The target is a Rubritalea protein annotated as a phosphopantetheine attachment site, the kind of sequence found in carrier proteins. The binding site is a mostly helical surface where a hydrophobic patch is bordered by acidic side chains.

Target sequence: MKLDRAGDETRMLGMGLDGVELIMAVEEEFGVSLDDAEVASLRTPRDLTAVVWKKLEACHDREGEWTQERVRQVIRQIIREQLGVKDFSDDAEFVRDLGVD

The starting design is a helical minibinder of 81 residues: SNELNEEEIMIYRLLKPKLERAQEKVRQGKASSFILPILKENANLLIRVGREFIEDSSVSEEEKKEIRKIIKEQEEFLKNN

The predicted pose of the binder on its target:
């Protein structure tokens, strides 16, 4: 079977792999690992901040390294860089509003 | 057409480096299981597009050799994951 058109396949690429790169950038920046349930529940930057903050809070050996507001700001910067967006609400949906699917 | 499909070239140029970065995280044991199905779908896409390049007479034999190597690497990823 020969693929004559890459248009449908390009759409799959942009949506799924961009989300993977966003999550990996976040994990790398904060030194955390997000599990499947956490990732599946992420709809907005607010959700992502909350999950990352919760994981950082749980790390007693990292106490004082981060504040929730600093986490929020760094996450917003990662989103701007990875997705090429400038202005968005913390409640903007990754799929509906920010073009990640 | 006798020329390379621009969309197929774009897929290889954009997909390959993104996919390889994520696959490295899997090899390091740092990938959540959520991302693995997405990586497998994209590995299959890279294989399918690569096979079209191999059949294209306008693609040089040197390029085909590199594309065959990429296909083999993606097939190994799928086999091991």
């Amino acid at each position: 079977m020969k693929l004559d058109r890459a248009g449908d396949e390009t759409r799959m690429l942009g949506m799924g792999l961009d989300g993977v790169e966003l999550i990996m950038a976040v994990e790398e920046e904060f030194g955390v690992s997000l599990d499947d349930a956490e990732v599946a529940s992420l709809r907005t930057p607010r959700d992502l901040t909350a999950v990352v903050w919760k994981k950082l809070e749980a790390c007693h050996d990292r106490e004082g390294e981060w504040t929730q507001e600093r986490v929020r700001q760094v996450i917003r910067q990662i989103i701007r860089e990875q997705l090429g967006v400038k202005d968005f609400s913390d409640d903007a949906e990754f799929v509906r509003d920010l073009g990640v699917d | 057409s006798n020329e390379l499909n621009e969309e197929e070239i774009m897929i290889y140029r954009l997909l390959k480096p993104k996919l390889e970065r994520a696959q490295e995280k899997v090899r390091q044991g740092k990938a959540s299981s959520f991302i693995l199905p997405i990586l497998k779908e994209n590995a299959n896409l890279l294989i399918r597009v690569g096979r079209e390049f191999i059949e294209d007479s306008s693609v040089s034999e040197e390029e085909k050799k590199e594309i065959r190597k990429i296909i083999k690497e993606q097939e190994e990823f799928l086999k091991n994951n």

All structures and binding outcomes here come from computation, not experiment.

In the starting model, binder helix 1 lies over target L17 and M24, while its K18, R21 and K25 form salt bridges with target D18, E21 and E28, respectively. Helix 2 begins at target D36, covers V20 and runs on toward the target's N-terminal residues. Each design below is made from, and compared with, the incumbent, meaning the best design up to that point.

## Design 1: F34K

F34K is predicted to weaken binding. Near the start of binder helix 2, F34 rests against target D36 and V39 and makes a backbone hydrogen bond to D36. Lysine might seem a natural partner for that aspartate, but it gives up the ring's broad nonpolar face. The variant cannot be placed reliably on the target, so lost packing is only a likely explanation. The starting design stays.

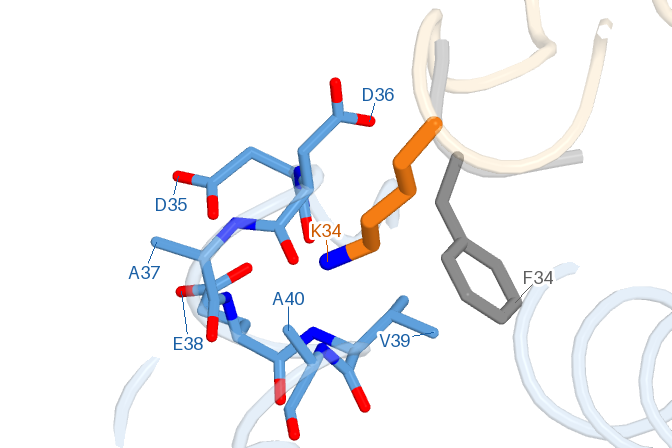
F34K laid onto the earlier pose, with the old side chain gray, the new one orange and target residues, including D36 and V39, blue. The close-ups each come from a single predicted structure, whose polar contacts are dashed; the discussion ignores those that don't recur across predictions.

## Design 2: F34W

With F34W, the modelled interface improves. Tryptophan keeps the contacts with target D36 and V39, including the backbone hydrogen bond, and also reaches V20 and I23. The larger ring probably covers more of this hydrophobic patch. As the binder repositions, its I35 meets target M24 and its R48 loses a salt bridge to target E9. W34 is carried forward.

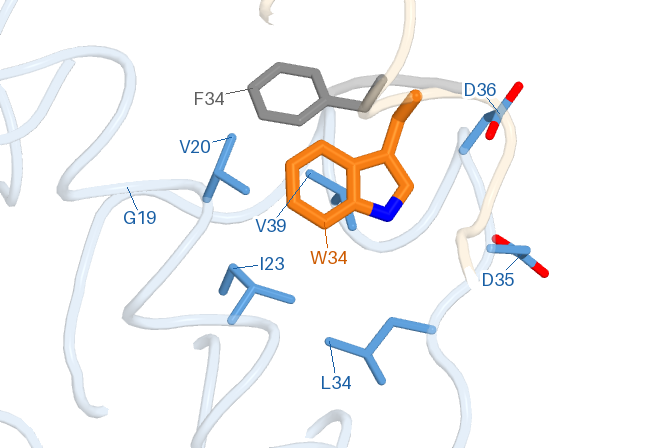
F34W among target V20, I23, D36 and V39.

## Design 3: L4E

L4E is predicted to strengthen binding and joins the incumbent. Neither residue has a lasting target contact from this position early in helix 1, so direct contacts don't explain the gain. The binder does settle differently: its W34 gains a hydrogen bond to target E27, while its L15 and I35 leave target L17 and V20, respectively.

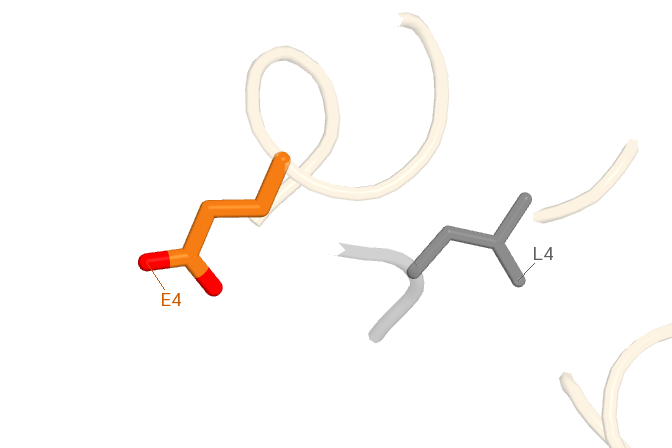
L4E with the old binder laid onto the new pose and no target residue near enough to draw.

## Design 4: Y12D, R21E and N42Q

The modelled interface deteriorates when Y12D, R21E and N42Q are combined, and none is kept. In helix 1, Y12D removes a marginal contact with target L3, and R21E replaces the salt bridge to target E21 with two neighbouring negative charges. In helix 2, Q42 sits against target L17 as asparagine did. The binder moves and its K18 pairs with target E21, apparently without making up the loss. The charge reversal is the main suspect, though this design doesn't isolate it.

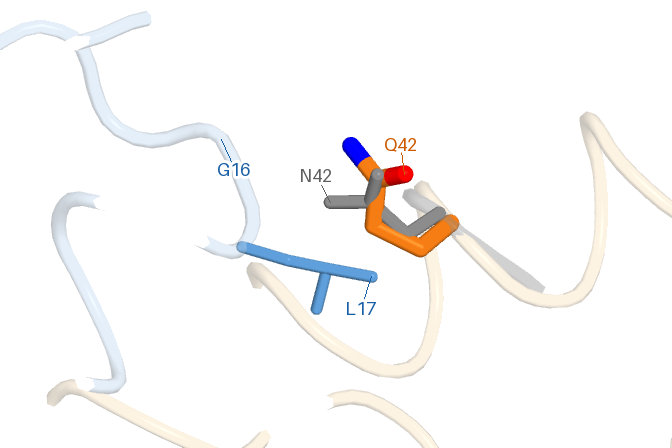
N42Q beside target G16 and L17.

## Design 5: I11F

I11F leaves predicted binding about the same. Both side chains lean on target L3 from helix 1, and the ring finds no additional partner. Extra hydrophobic bulk seems to offer little at this end of the site, and the incumbent keeps I11.

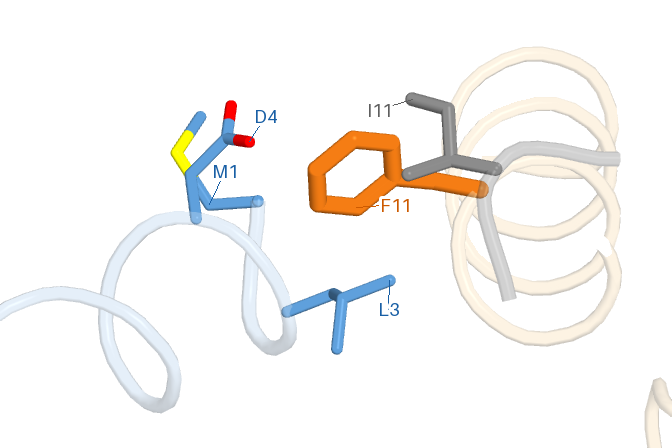
I11F near target M1, L3 and D4.

## Design 6: E8Q

Predicted binding hardly changes with E8Q. The helix 1 glutamate only grazes target K2 and L3, whereas glutamine hydrogen-bonds to the backbone of L3, which binder L45 now touches too. A hydrogen bond at an exposed edge may be worth little more than the bond to water it replaces. The mutation is not retained.

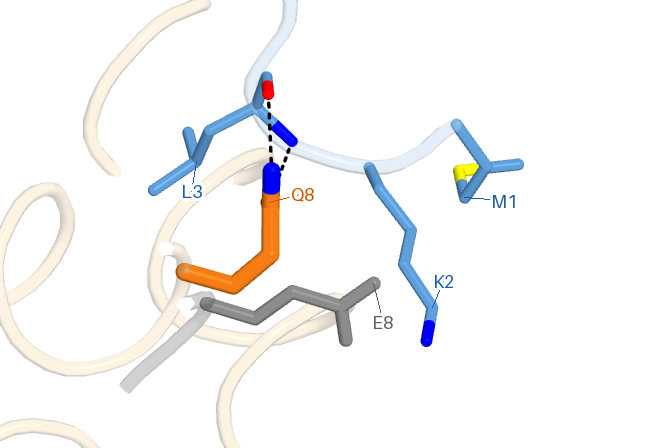
E8Q next to target M1, K2 and L3.

## Design 7: L45F

The modelled interface is no better or worse for L45F. In the incumbent's pose, L45 on helix 2 has no consistent partner, and phenylalanine extends far enough to meet target L3. Once again, a contact with that residue appears to add little, so L45 stays.

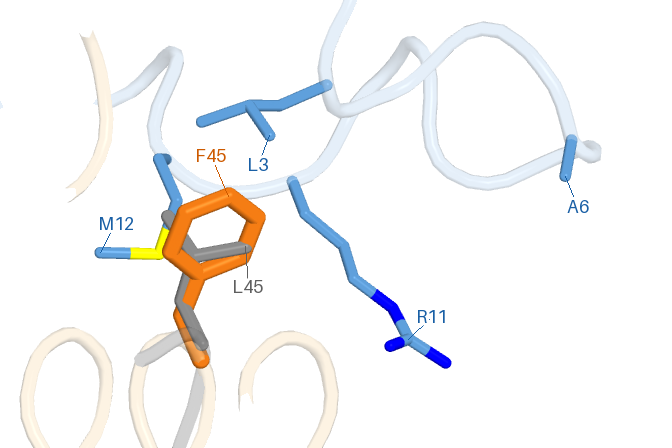
L45F with target L3, A6, R11 and M12.

## Design 8: K25Y and N42A

Together, K25Y and N42A are predicted to strengthen binding. By this stage K25, late in helix 1, contacts only target M24. Tyrosine keeps that contact, lies against target E28 and hydrogen-bonds to E27. A ring with a polar tip plausibly suits this boundary between nonpolar and acidic surface. On helix 2, the smaller A42 still touches target L17.

The binder also reseats, and its loop engages. Binder K30 forms a salt bridge with target E28, and binder S32 trades its hydrogen bond to target E27 for bonds to target S33 and the L34 backbone. Binder W34 loses its own bond to E27, and binder I35 leaves target M24. Neither mutation can be credited alone, and both enter the incumbent.

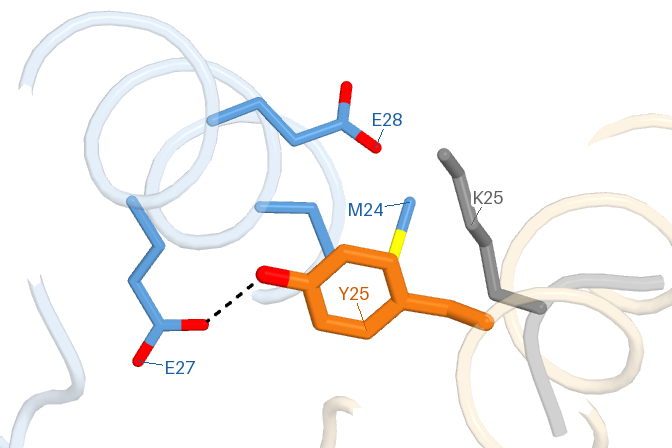
K25Y alongside target M24, E27 and E28.

## Design 9: A22E

A22E makes the modelled interface deteriorate. The helix 1 alanine is in light contact with target V20 and M24. Glutamate presses against target L17, V20 and M24 and hydrogen-bonds to the backbone of E21, but also brings its charge close to that acidic residue. Placing a carboxylate among nonpolar groups and beside another carboxylate probably costs more than the contacts return. In the altered pose, binder E4 and E8 also approach the like-charged target D4, and binder K18 and I38 lose some packing. A22 is retained.

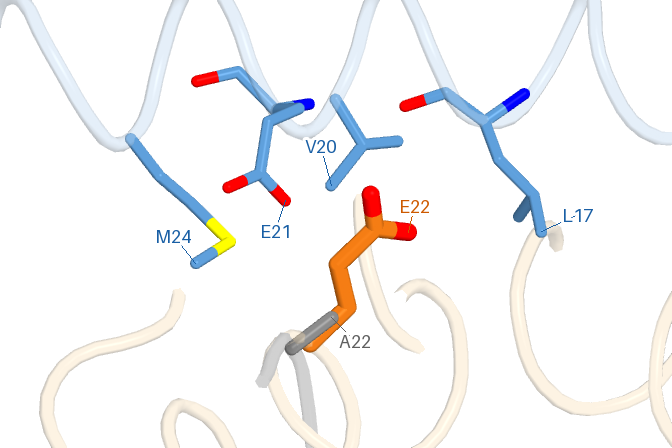
A22E amid target L17, V20, E21 and M24.

## Design 10: R21S

R21S is predicted to weaken binding and is discarded. Arginine reaches from helix 1 to form a salt bridge with target E21, while the short, neutral serine merely brushes M24 as the binder adjusts. Here there is a penalty without any added negative charge, suggesting that the salt bridge itself matters. That also fits the earlier design containing R21E.

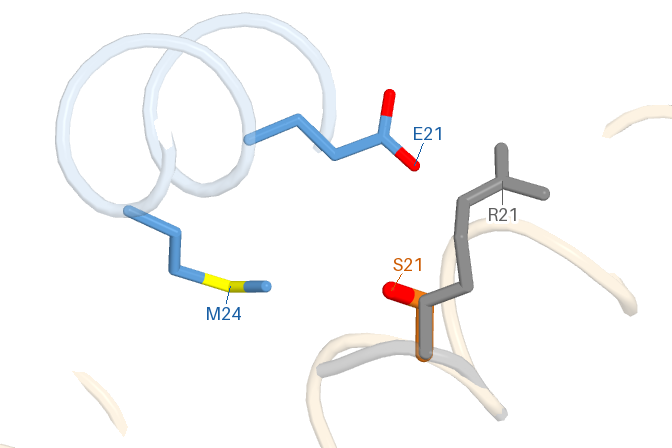
R21S facing target E21 and M24.

## Design 11: K30E, E41Q and L45I

With K30E, E41Q and L45I, the modelled interface deteriorates sharply. In the loop, K30E turns attraction to target E28 into repulsion. On helix 2, E41Q gives up a faint contact with target L13, while I45 keeps the L13 contact that leucine has in this incumbent and adds target E9.

The binder gains contacts with target G7, T10 and R11, but loses the hydrogen bond from its S32 to target S33 and the packing of its I38 and A42 against target G16 and L17. Disruption of the loop by the charge reversal is a reasonable reading, although the three effects can't be separated. The incumbent stands.

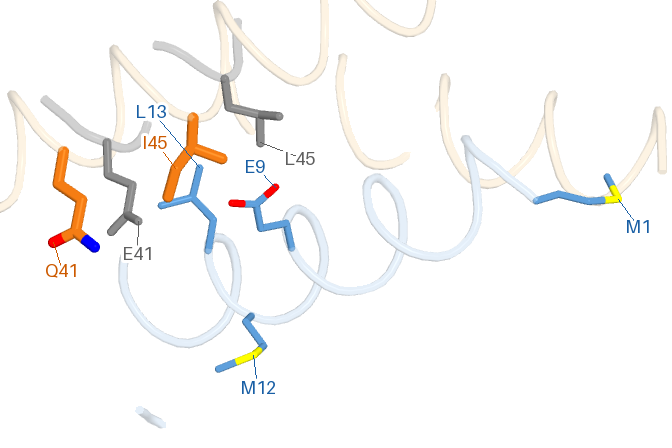
L45I and E41Q near target E9, M12 and L13.

## Design 12: W34Y

W34Y is predicted to weaken binding greatly. Tyrosine preserves the contacts with target D36 and V39, but loses V20, I23 and the hydrogen bond that tryptophan now makes to the target L34 backbone. The binder is displaced, breaking the links from its K30 to target E28, its S32 to target S33 and its A42 to target L17.

Tyrosine's contacts match those of the original phenylalanine. An aromatic ring alone therefore seems insufficient, and the size and shape of the indole probably help to seat the neighbouring loop. W34 remains.

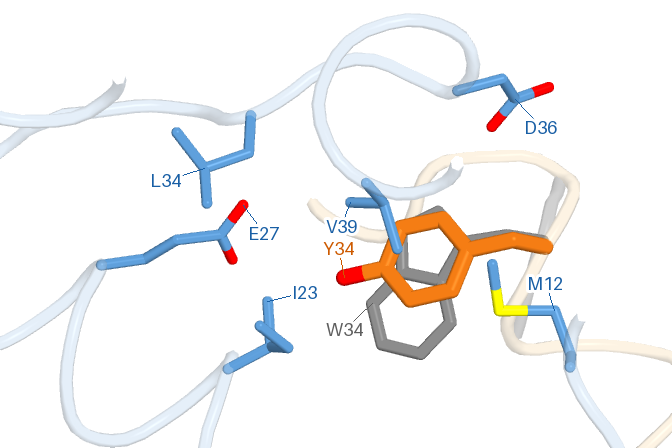
W34Y with the old binder laid onto the new pose, showing target I23, L34, D36 and V39.

## Design 13: I38L

The modelled interface deteriorates with I38L. From helix 2, isoleucine covers target G16 and V20. Leucine keeps G16 but exchanges V20 for L13 and L17, and binder A42 loses its own contact with L17. New contacts appear farther out, at target E9 and T10. Since the two side chains are isomers, shape is the likely issue, with the branching of isoleucine fitting better beside V20. The incumbent keeps I38.

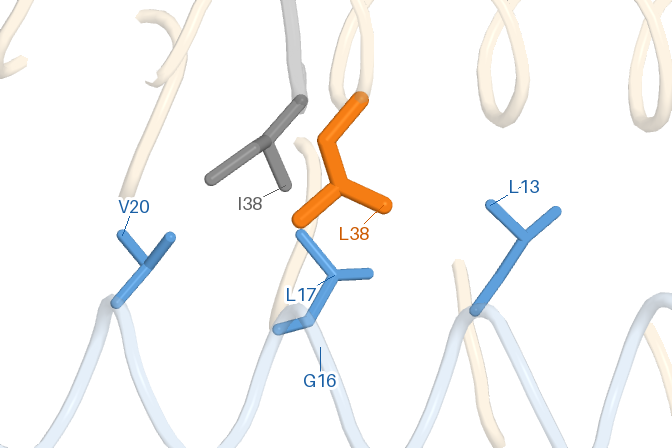
I38L against target L13, G16, L17 and V20.

## Design 14: L15V, S32N and K69E

The combination of L15V, S32N and K69E is predicted to strengthen binding, and all three are carried forward. In the loop, N32 preserves serine's hydrogen bonds to target S33 and the L34 backbone and adds contact with D35. On helix 1, V15 gives up leucine's contact with target L13 and only skims L17, while binder A22 closes onto target M24. Position 69, on helix 3, has no regular target partner before or after. A closer loop fit is a plausible source of the gain, but S32N is not tested alone.

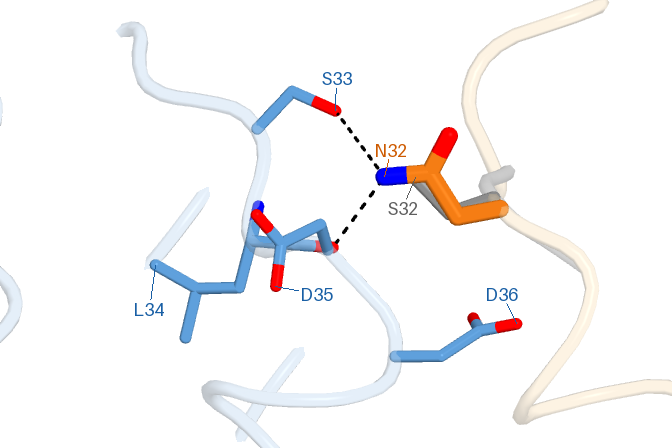
S32N beside target S33, L34, D35 and D36.

## Design 15: L14E

L14E has no appreciable effect on predicted binding and is not adopted. Neither leucine nor glutamate engages the target consistently from this helix 1 position, which is presumably why an added negative charge is tolerated.

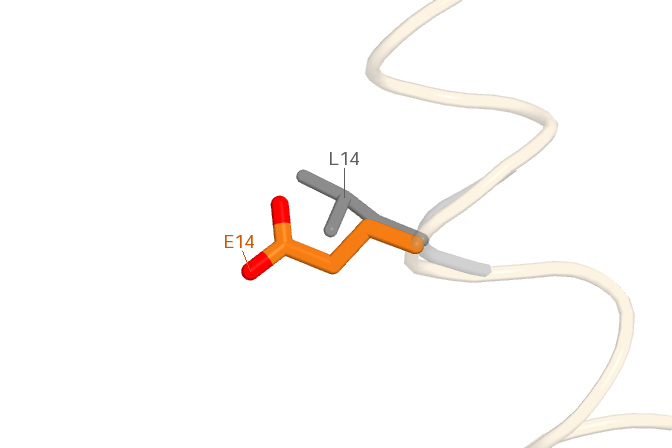
L14E, with no target residue within drawing distance.

## Design 16: V49I

With V49I, the modelled interface holds steady. Valine makes no persistent target contact from this part of helix 2, and one more carbon doesn't create any. The incumbent is unchanged.

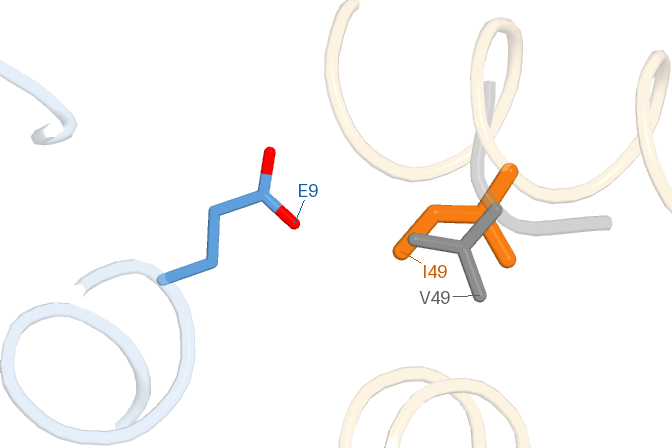
V49I with target E9.

## What the target wants from a binder

The best overall is design 14, which carries L4E, L15V, K25Y, S32N, F34W, N42A and K69E. It is predicted to bind far better than the starting design, and its interface is modelled with confidence.

Final sequence: SNEENEEEIMIYRLVKPKLERAQEYVRQGKANSWILPILKEAANLLIRVGREFIEDSSVSEEEKKEIREIIKEQEEFLKNN

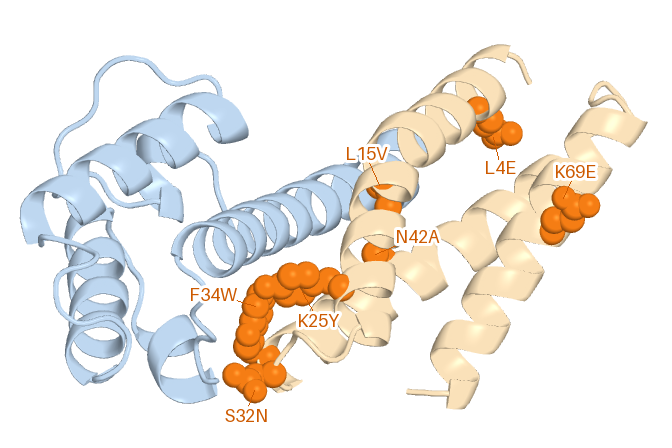
The final complex, with the target pale blue, the binder pale orange and side chains that differ from the start as orange spheres.

The predictions favor a closely fitted hydrophobic centre. The clearest preference is tryptophan at binder position 34, spanning target V20, I23, D36 and V39. Binder I35 and I38 cover target V20, with isoleucine preferred over leucine at 38, and the small A22 and A42 sit against target M24 and L17.

Around that centre, they favor positive charges and hydrogen-bonding groups facing the acidic rim. Binder K18, R21 and K30 pair with target D18, E21 and E28, and binder Y25 links packing on target M24 to a hydrogen bond with E27. Binder N32 holds the target loop at S33 to D35, while the binder's own S33 bonds to target D36. Of these rim positions, only R21 is tested by a single mutation.

The predictions argue against acidic residues at binder positions 21, 22 and 30, although the charge reversals at 21 and 30 come bundled with other mutations. They also disfavor a smaller ring or a lysine at 34. Glutamate is tolerated away from the contact surface, at binder positions 4, 14 and 69, and extra contacts with the target's N-terminal residues bring no evident predicted benefit.